The target was the HTH arsR-type domain-containing protein from Archaea; the binder was a nanobody. Residues are numbered sequentially along each chain shown.

Target sequence: MAIIGSAKKELLEAIGREPSHGYELSERVGISKSSVYDHLGDLFESDLVKFKKRGRRKVYELTDKGEKLLEALE

Starting binder sequence: QVQLQESGGGLVQPGGSLRLSCAASGSISRILVNGWYRQAPGKQRELVAAITSNGSTKYADSVKGRFTISRDNAKNTVYLQMNSLKPEDTAVYYCTADLASSDYEYWGQGTQVTVSS

The predicted pose of the binder on its target:
């Protein structure tokens, strides 16, 4: 079971509740925009999140691996 | 702001090869995904190939085994090696970049590839 920092866990939880843009995650989680984007990059490279386009912007959502990780952390 | 510049397009005979390049410049942070799309006249734009920062690749069925996407992180450049070209590959080819630091996808201006017998 991987150990994940609280900011990344909060981001995974927020994305799991509702697929989200990086902009809105900063407000929802109370983390600076630059830190959110750094974390999203890390989560993407760990295959815990993916993104699709909605209109002209990326919308992040959990991968199957990300969903399983959150379930394991409960 | 990021700018993408494609190069390497041109006219080639069926069975020939071309190598497309896409150089990124400007305020470049971590690029999560680079892509190549193409659009032929009267057709919808379609994904040709994509590569992630982890090196994972994806190809359209119509180009598998003939095209190879690669990237050089040090140069912020992505390549599309196109072999065994067919007239149906004729299109404008666009490169894309999805940066970690942006919600928006960046697109190049496109480069024409024409495969003519």
């Amino acid at each position: 079971m991987a150990i994940i920092g609280s900011a990344k866990k909060e981001l995974l939880e927020a994305i799991g509740r509702e697929p989200s843009h990086g902009y809105e995650l900063s407000e929802r989680v109370g983390i600076s925009k630059s830190s959110v984007y750094d974390h999203l990059g890390d989560l993407f490279e760990s295959d815990l999140v993916k993104f699709k386009k909605r209109g002209r912007r990326k919308v992040y959502e959990l991968t199957d691996k990300g969903e399983k990780l959150l379930e394991a952390l409960e | 702001q990021v700018q993408l510049q494609e190069s390497g397009g041109g006219l080639v005979q069926p069975g020939g090869s071309l190598r497309l390049s896409c150089a990124a410049s400007g305020s470049i942070s971590r690029i999560l995904v680079n892509g190549w799309y193409r659009q032929a006249p009267g057709k919808q734009r379609e994904l040709v190939a994509a590569i992630t920062s982890n090196g994972s690749t994806k190809y359209a069925d119509s180009v598998k085994g003939r095209f190879t996407i690669s990237r050089d992180n040090a140069k912020n450049t992505v390549y599309l090696q196109m072999n065994s070209l067919k007239p149906e590959d004729t299109a404008v080819y666009y490169c894309t970049a999805d940066l970690a630091s942006s919600d928006y996808e960046y697109w190049g201006q496109g480069t024409q590839v024409t495969v003519s017998s």

Everything here, the structures as well as the direction of each binding change, was computed, and no measurement has confirmed any of it.

## Trial 1: R30Y

In the presence of R30Y, predicted binding to the target appeared greatly diminished. In the parent, here the starting design, the binder's Arg30 sat in CDR1. Its side chain hydrogen-bonded to the backbone of target Asp38, lay against Gly41, and formed salt bridges with Asp42 and Glu45. The variant could not be placed reliably, so no contacts can be read for Tyr30. The likely reason is charge: tyrosine is neutral and cannot pair with those two acids. The parent was kept.

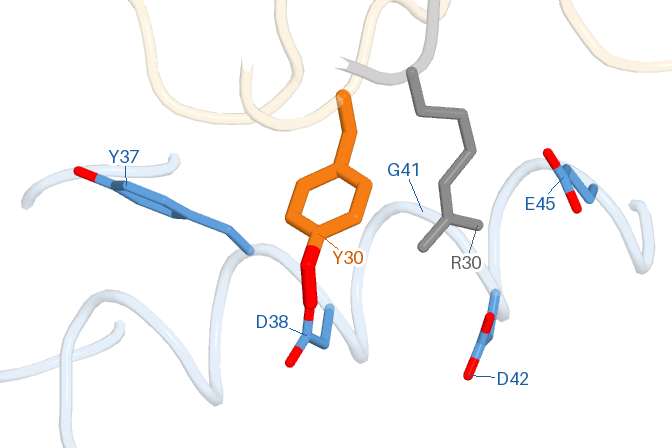
R30Y in the binder, with the old side chain in gray, the new one in orange and target residues Tyr37, Asp38, Gly41, Asp42 and Glu45 in blue. In every panel, a dashed line is a polar contact in that particular model; the text counts only contacts that most of the models share.

## Trial 2: Y104S

A change was made to the binder: Y104S. The predicted outcome for binding was a decline. Tyr104, in CDR3, had packed against target Arg56 and Arg57. Ser104 kept only a marginal contact with Arg56, and nearby Asp103 lost its hydrogen bond to the backbone of target Tyr23. Binder Arg30 gained packing on Glu45, which evidently did not compensate. Serine was probably too small to cover the arginines. The parent stayed as it was.

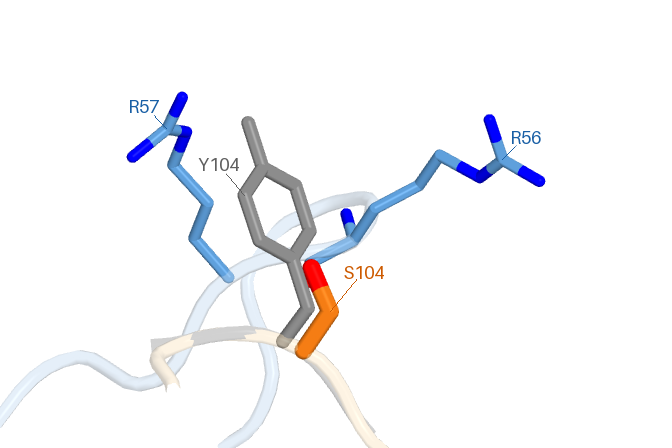
Y104S in the binder, beside target residues Arg56 and Arg57.

## Trial 3: Y104D

It was Y104D whose consequences for binding came next: predicted binding held, about level with the parent. The packing of Tyr104 on target Arg56 and Arg57 gave way to a salt bridge between Asp104 and Arg57, while neighboring Asp103 no longer packed on Arg57. A plausible reading is that the new charge pairing roughly paid for the lost packing. With no gain predicted, the mutation was not carried forward.

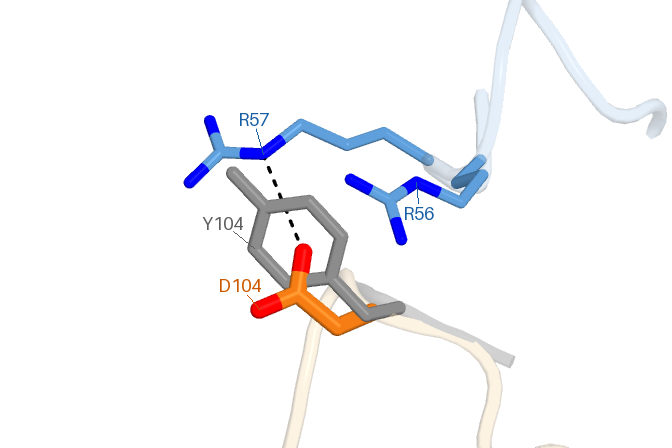
Y104D in the binder, beside target residues Arg56 and Arg57.

## Trial 4: N54T and S102E

In the presence of N54T and S102E together, predicted binding to the target appeared enhanced. In CDR2, Asn54 had packed on target Glu45 and hydrogen-bonded to its backbone; Thr54 kept the packing but lost the bond. In CDR3, residue 102 held its backbone hydrogen bond to target Lys58 through the change from serine to glutamate. Binder Asp103 also gained packing on His21. The added negative charge near Lys58 may have helped, but the two mutations were never separated, so neither can claim the credit. The double mutant became the new parent.

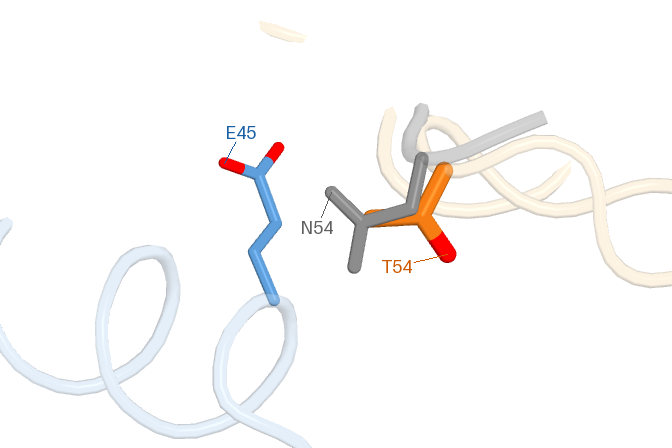
N54T in the binder, beside target residue Glu45.

## Trial 5: L99W

A change was made to the binder: L99W. The predicted outcome for binding was a decline. Leu99, in CDR3, had given target Lys58 a backbone hydrogen bond, and Trp99 still did. Around it, though, the loop's contacts were redistributed. Asp98 gained a salt bridge with Lys58, and Ala100 gained packing on Tyr37 and a backbone hydrogen bond to Tyr60. In exchange, Glu102 lost its backbone bond to Lys58, and Asp103 lost both its packing on His21 and its bond to the backbone of Gly22. The bulk of tryptophan may have pushed the loop out of its better arrangement. The parent remained the N54T, S102E design.

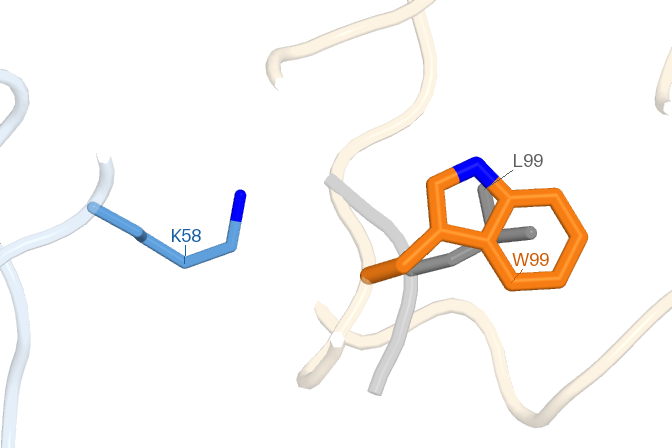
L99W in the binder, beside target residue Lys58.

## Trial 6: L99P

It was L99P whose consequences for binding were examined next: predicted binding improved. Pro99 kept the same backbone hydrogen bond to target Lys58 that Leu99 had made, and no other contact was recorded as changing. The contacts therefore do not explain the gain. Proline's stiffer backbone might have helped hold the loop ready, but that is only a suggestion. L99P joined the parent.

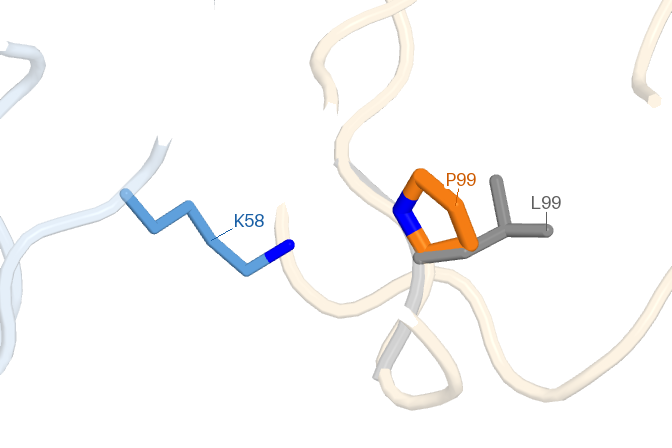
L99P in the binder, beside target residue Lys58.

## Trial 7: E102I and D103Y

In the presence of E102I and D103Y, predicted binding to the target appeared greatly diminished. Glu102 had supplied a backbone hydrogen bond to target Lys58. Asp103 was far busier: its side chain bonded to Tyr37 and to the backbones of Gly22 and Tyr23, it packed on His21, Tyr37 and Arg57, and its backbone paired with Lys58. No trustworthy placement emerged for the variant. Losing two negative charges beside a basic surface probably hurt, though the pair cannot be divided into separate effects. The parent was unchanged.

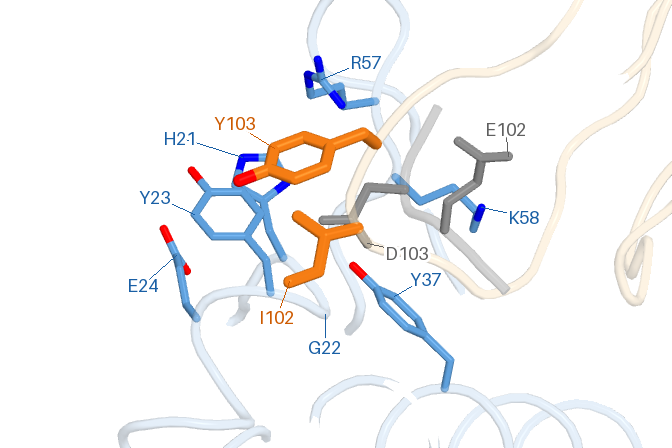
E102I and D103Y in the binder, with the variant laid onto the earlier design's pose, near target residues His21, Gly22, Tyr23, Glu24, Tyr37, Arg57 and Lys58.

## Trial 8: D98Q and A100M

A change was made to the binder: D98Q with A100M. The predicted outcome for binding was a steep decline. Asp98 had packed on target Phe51 and Lys58 and formed a salt bridge with Lys53; Gln98 kept the packing but had only a hydrogen bond to Lys53. Ala100 had made slight contact with Tyr37 and Gly41, where Met100 packed more fully and added a backbone bond to Lys58. Nearby, Asp103 lost its packing on His21 and its bond to the backbone of Tyr23, and Tyr104 came off Arg56. The larger methionine may have displaced these neighbors, but the trial did not isolate it. The parent stood.

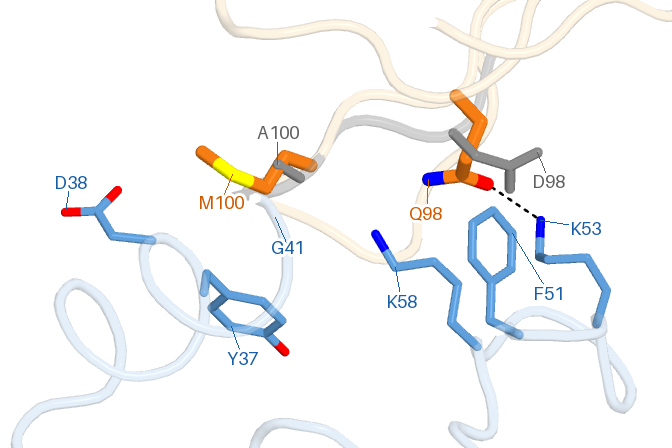
D98Q and A100M in the binder, near target residues Tyr37, Asp38, Gly41, Phe51, Lys53 and Lys58.

## Trial 9: E105I

It was E105I whose consequences for binding were considered here: predicted binding worsened. Glu105, late in CDR3, had packed on target Lys53, formed a salt bridge with it, and paired backbone to backbone with Arg56. Ile105 kept the backbone pairing and touched more of the target, packing on Lys53, Arg56, Arg57 and Lys58. Yet all four are basic residues, and isoleucine offers them no charge. Losing the salt bridge probably outweighed the wider packing. The parent kept Glu105.

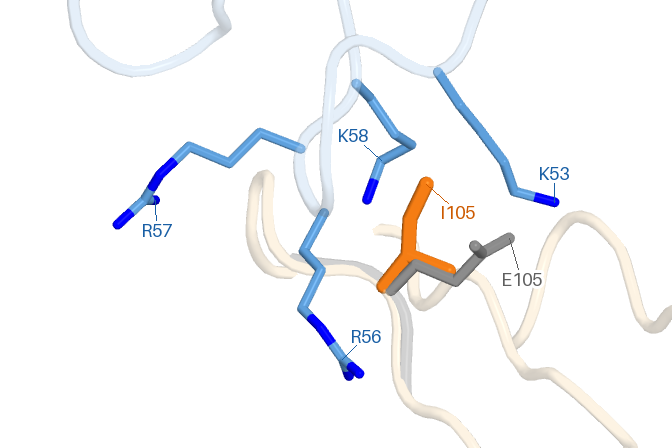
E105I in the binder, near target residues Lys53, Arg56, Arg57 and Lys58.

## Trial 10: A100W

In the presence of A100W, predicted binding to the target appeared greatly diminished. Ala100, in CDR3, only grazed target Tyr37 and Gly41. The model gave no dependable position for Trp100, so its contacts are unknown. Size is the simplest explanation: a small side chain lying close to the target was replaced by the largest one available. Ala100 stayed in the parent.

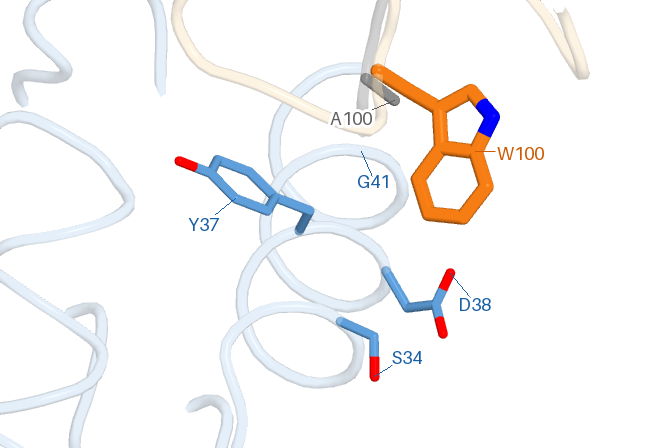
A100W in the binder, near target residues Ser34, Tyr37, Asp38 and Gly41.

## Trial 11: L32R and D103G

A change was made to the binder: L32R with D103G. The predicted outcome for binding was a steep decline. Leu32, in CDR1, had packed on target Gly41, Phe44 and Phe51, while Asp103 held its network around Gly22, Tyr23, Tyr37 and Lys58. Neither replacement could be located with confidence. Arginine brings charge to a greasy patch, and glycine has no side chain with which to rebuild the aspartate's bonds; either could have contributed. The parent was retained.

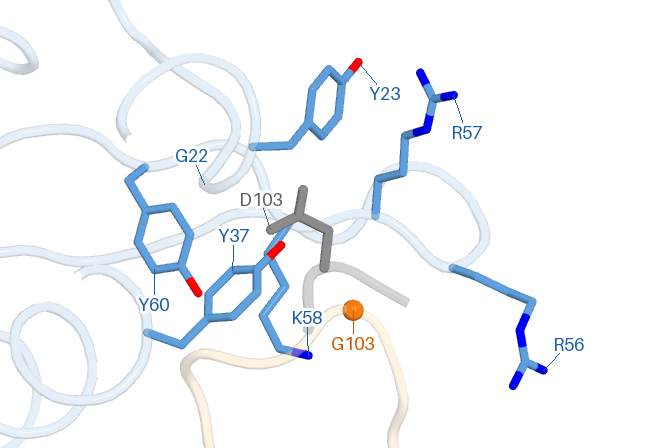
D103G in the binder, near target residues Gly22, Tyr23, Tyr37, Arg56, Arg57, Lys58 and Tyr60.

## Trial 12: E105M

It was E105M whose consequences for binding were weighed next: predicted binding worsened. Met105 still packed on target Lys53 but lost Glu105's salt bridge with it, along with the backbone pairing to Arg56. Binder Tyr104 gained packing and a hydrogen bond on Arg57, while Asp103 lost its bond to the backbone of Tyr23 and framework Trp107 came away from Arg56. As with isoleucine, an uncharged side chain was probably a poor partner for Lys53. The parent did not change.

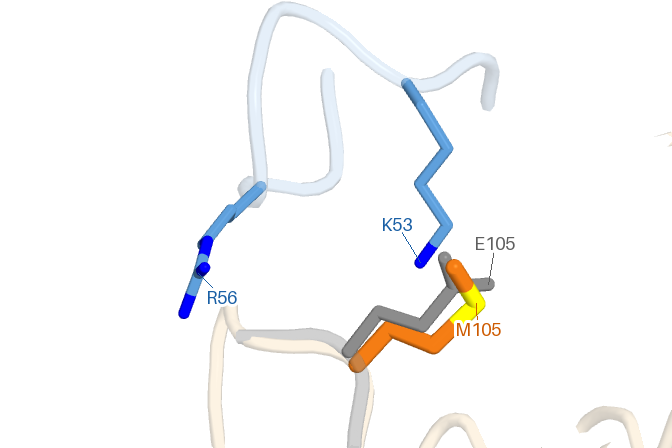
E105M in the binder, beside target residues Lys53 and Arg56.

## Trial 13: L32I and D98S

In the presence of L32I and D98S, predicted binding to the target appeared greatly diminished. Ile32 kept packing on target Phe44 but lost Gly41 and Phe51. Ser98 made only faint contact with Lys53 and Lys58, giving up the salt bridge to Lys53 and the packing on Phe51. Binder Arg30 also lost its bond to the backbone of Asp38, although Asp103 gained a salt bridge with Arg57. Reduced packing at both sites may explain the drop; their shares are unknown. The parent carried on.

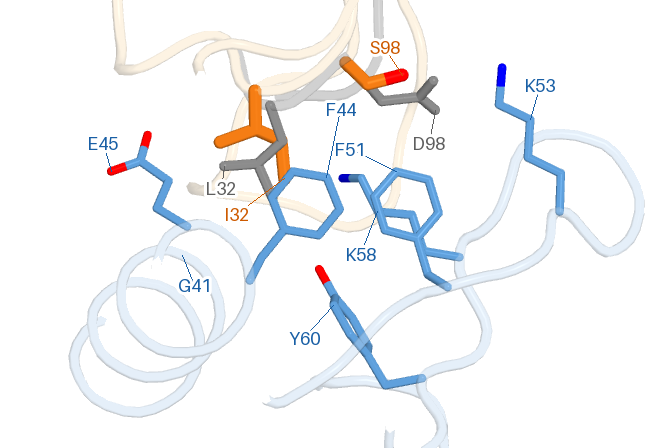
L32I and D98S in the binder, near target residues Gly41, Phe44, Glu45, Phe51, Lys53, Lys58 and Tyr60.

## Trial 14: V33K and P99L

A change was made to the binder: V33K with P99L. The predicted outcome for binding was essentially no change. Val33, in CDR1, had packed on target Phe44 and Phe51; Lys33 kept only Phe51. Leu99 preserved the backbone hydrogen bond to Lys58. Elsewhere, Asp103 lost packing on His21 and Trp107 lost packing on Arg56. The contacts do not show why these losses cost so little, and one mutation could have masked the other. The parent retained Val33 and Pro99.

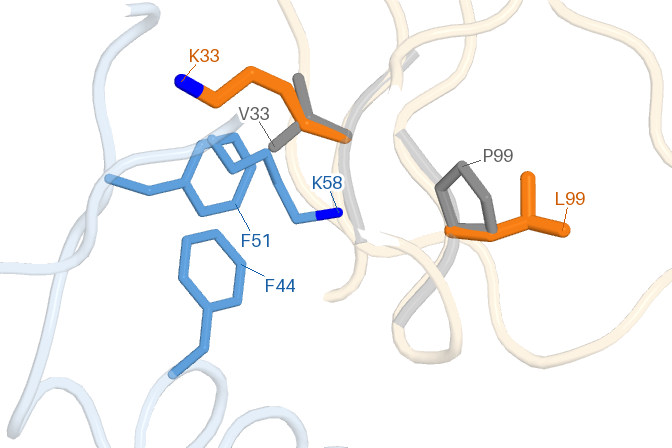
V33K and P99L in the binder, near target residues Phe44, Phe51 and Lys58.

## Trial 15: D98N

It was D98N whose consequences for binding were tested on their own: predicted binding held. Asn98 still packed on target Phe51 and Lys58, but the salt bridge with Lys53 was gone. Asparagine is close to aspartate in size, so the preserved packing may matter more here than the charge. The parent kept Asp98.

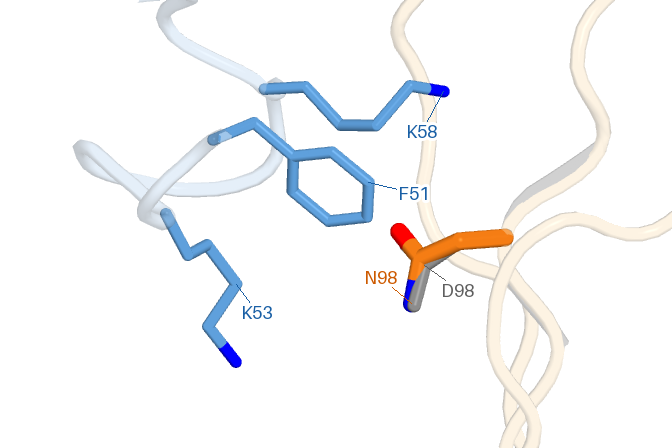
D98N in the binder, near target residues Phe51, Lys53 and Lys58.

## Trial 16: Y104L

In the presence of Y104L, predicted binding to the target appeared enhanced. In this parent Tyr104 packed on target Arg56, and Leu104 did the same, so the listed contacts do not account for the gain. Leucine may simply be a bulky enough nonpolar cover for the arginine's side chain, without needing an aromatic ring. The mutation was carried forward.

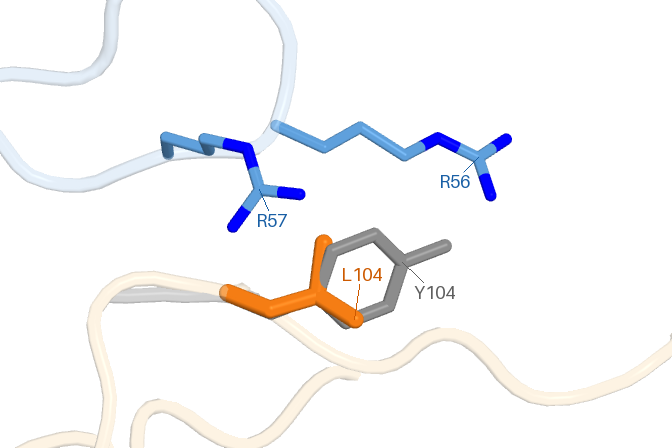
Y104L in the binder, beside target residues Arg56 and Arg57.

## What this target wants

The overall best design carried N54T, S102E, L99P and Y104L, and was predicted to bind far better than the starting one.

Final binder sequence: QVQLQESGGGLVQPGGSLRLSCAASGSISRILVNGWYRQAPGKQRELVAAITSTGSTKYADSVKGRFTISRDNAKNTVYLQMNSLKPEDTAVYYCTADPASEDLEYWGQGTQVTVSS

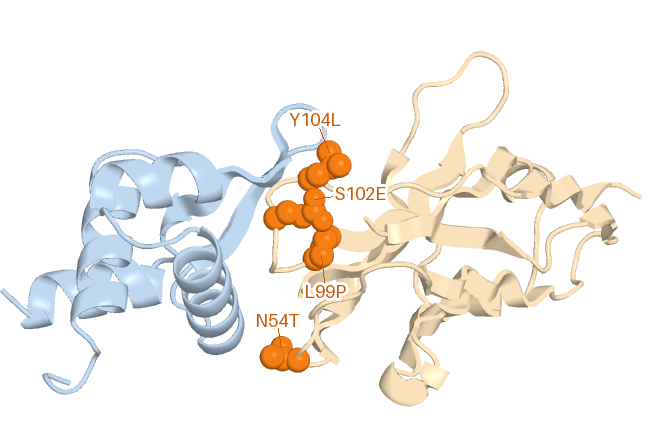
The whole final complex, with the target in pale blue, the binder in pale orange and the side chains that differ from the start as orange spheres.

The predictions favor a binder that matches charge with charge at the edges and keeps a nonpolar patch between them. At position 30, they favor arginine, facing target Asp38, Asp42 and Glu45. At position 105, they favor glutamate against Lys53; two uncharged replacements both fell short.

Leu32 and Val33 cover Phe44 and Phe51. Leucine looks worth keeping at 32, though both of its replacements were tested alongside other mutations. Lysine at 33 was tolerated in a pair.

Asp103 forms the densest set of contacts, reaching Gly22, Tyr23, Tyr37 and Lys58. Keeping it is the cautious choice, although it too was only changed in company. At 98, a side chain of aspartate's size seems to suffice, with or without the charge.

At 99, proline was favored over leucine and tryptophan was disfavored, but leucine returned without apparent cost when paired with V33K. Position 100 should stay small: tryptophan alone was strongly disfavored. At 104, leucine did best, aspartate matched tyrosine, and serine fell behind. Threonine at 54 and glutamate at 102 are favored only as a pair.

Above all, the predictions advise against bulk at 100 and against removing the charges at 30 and 105.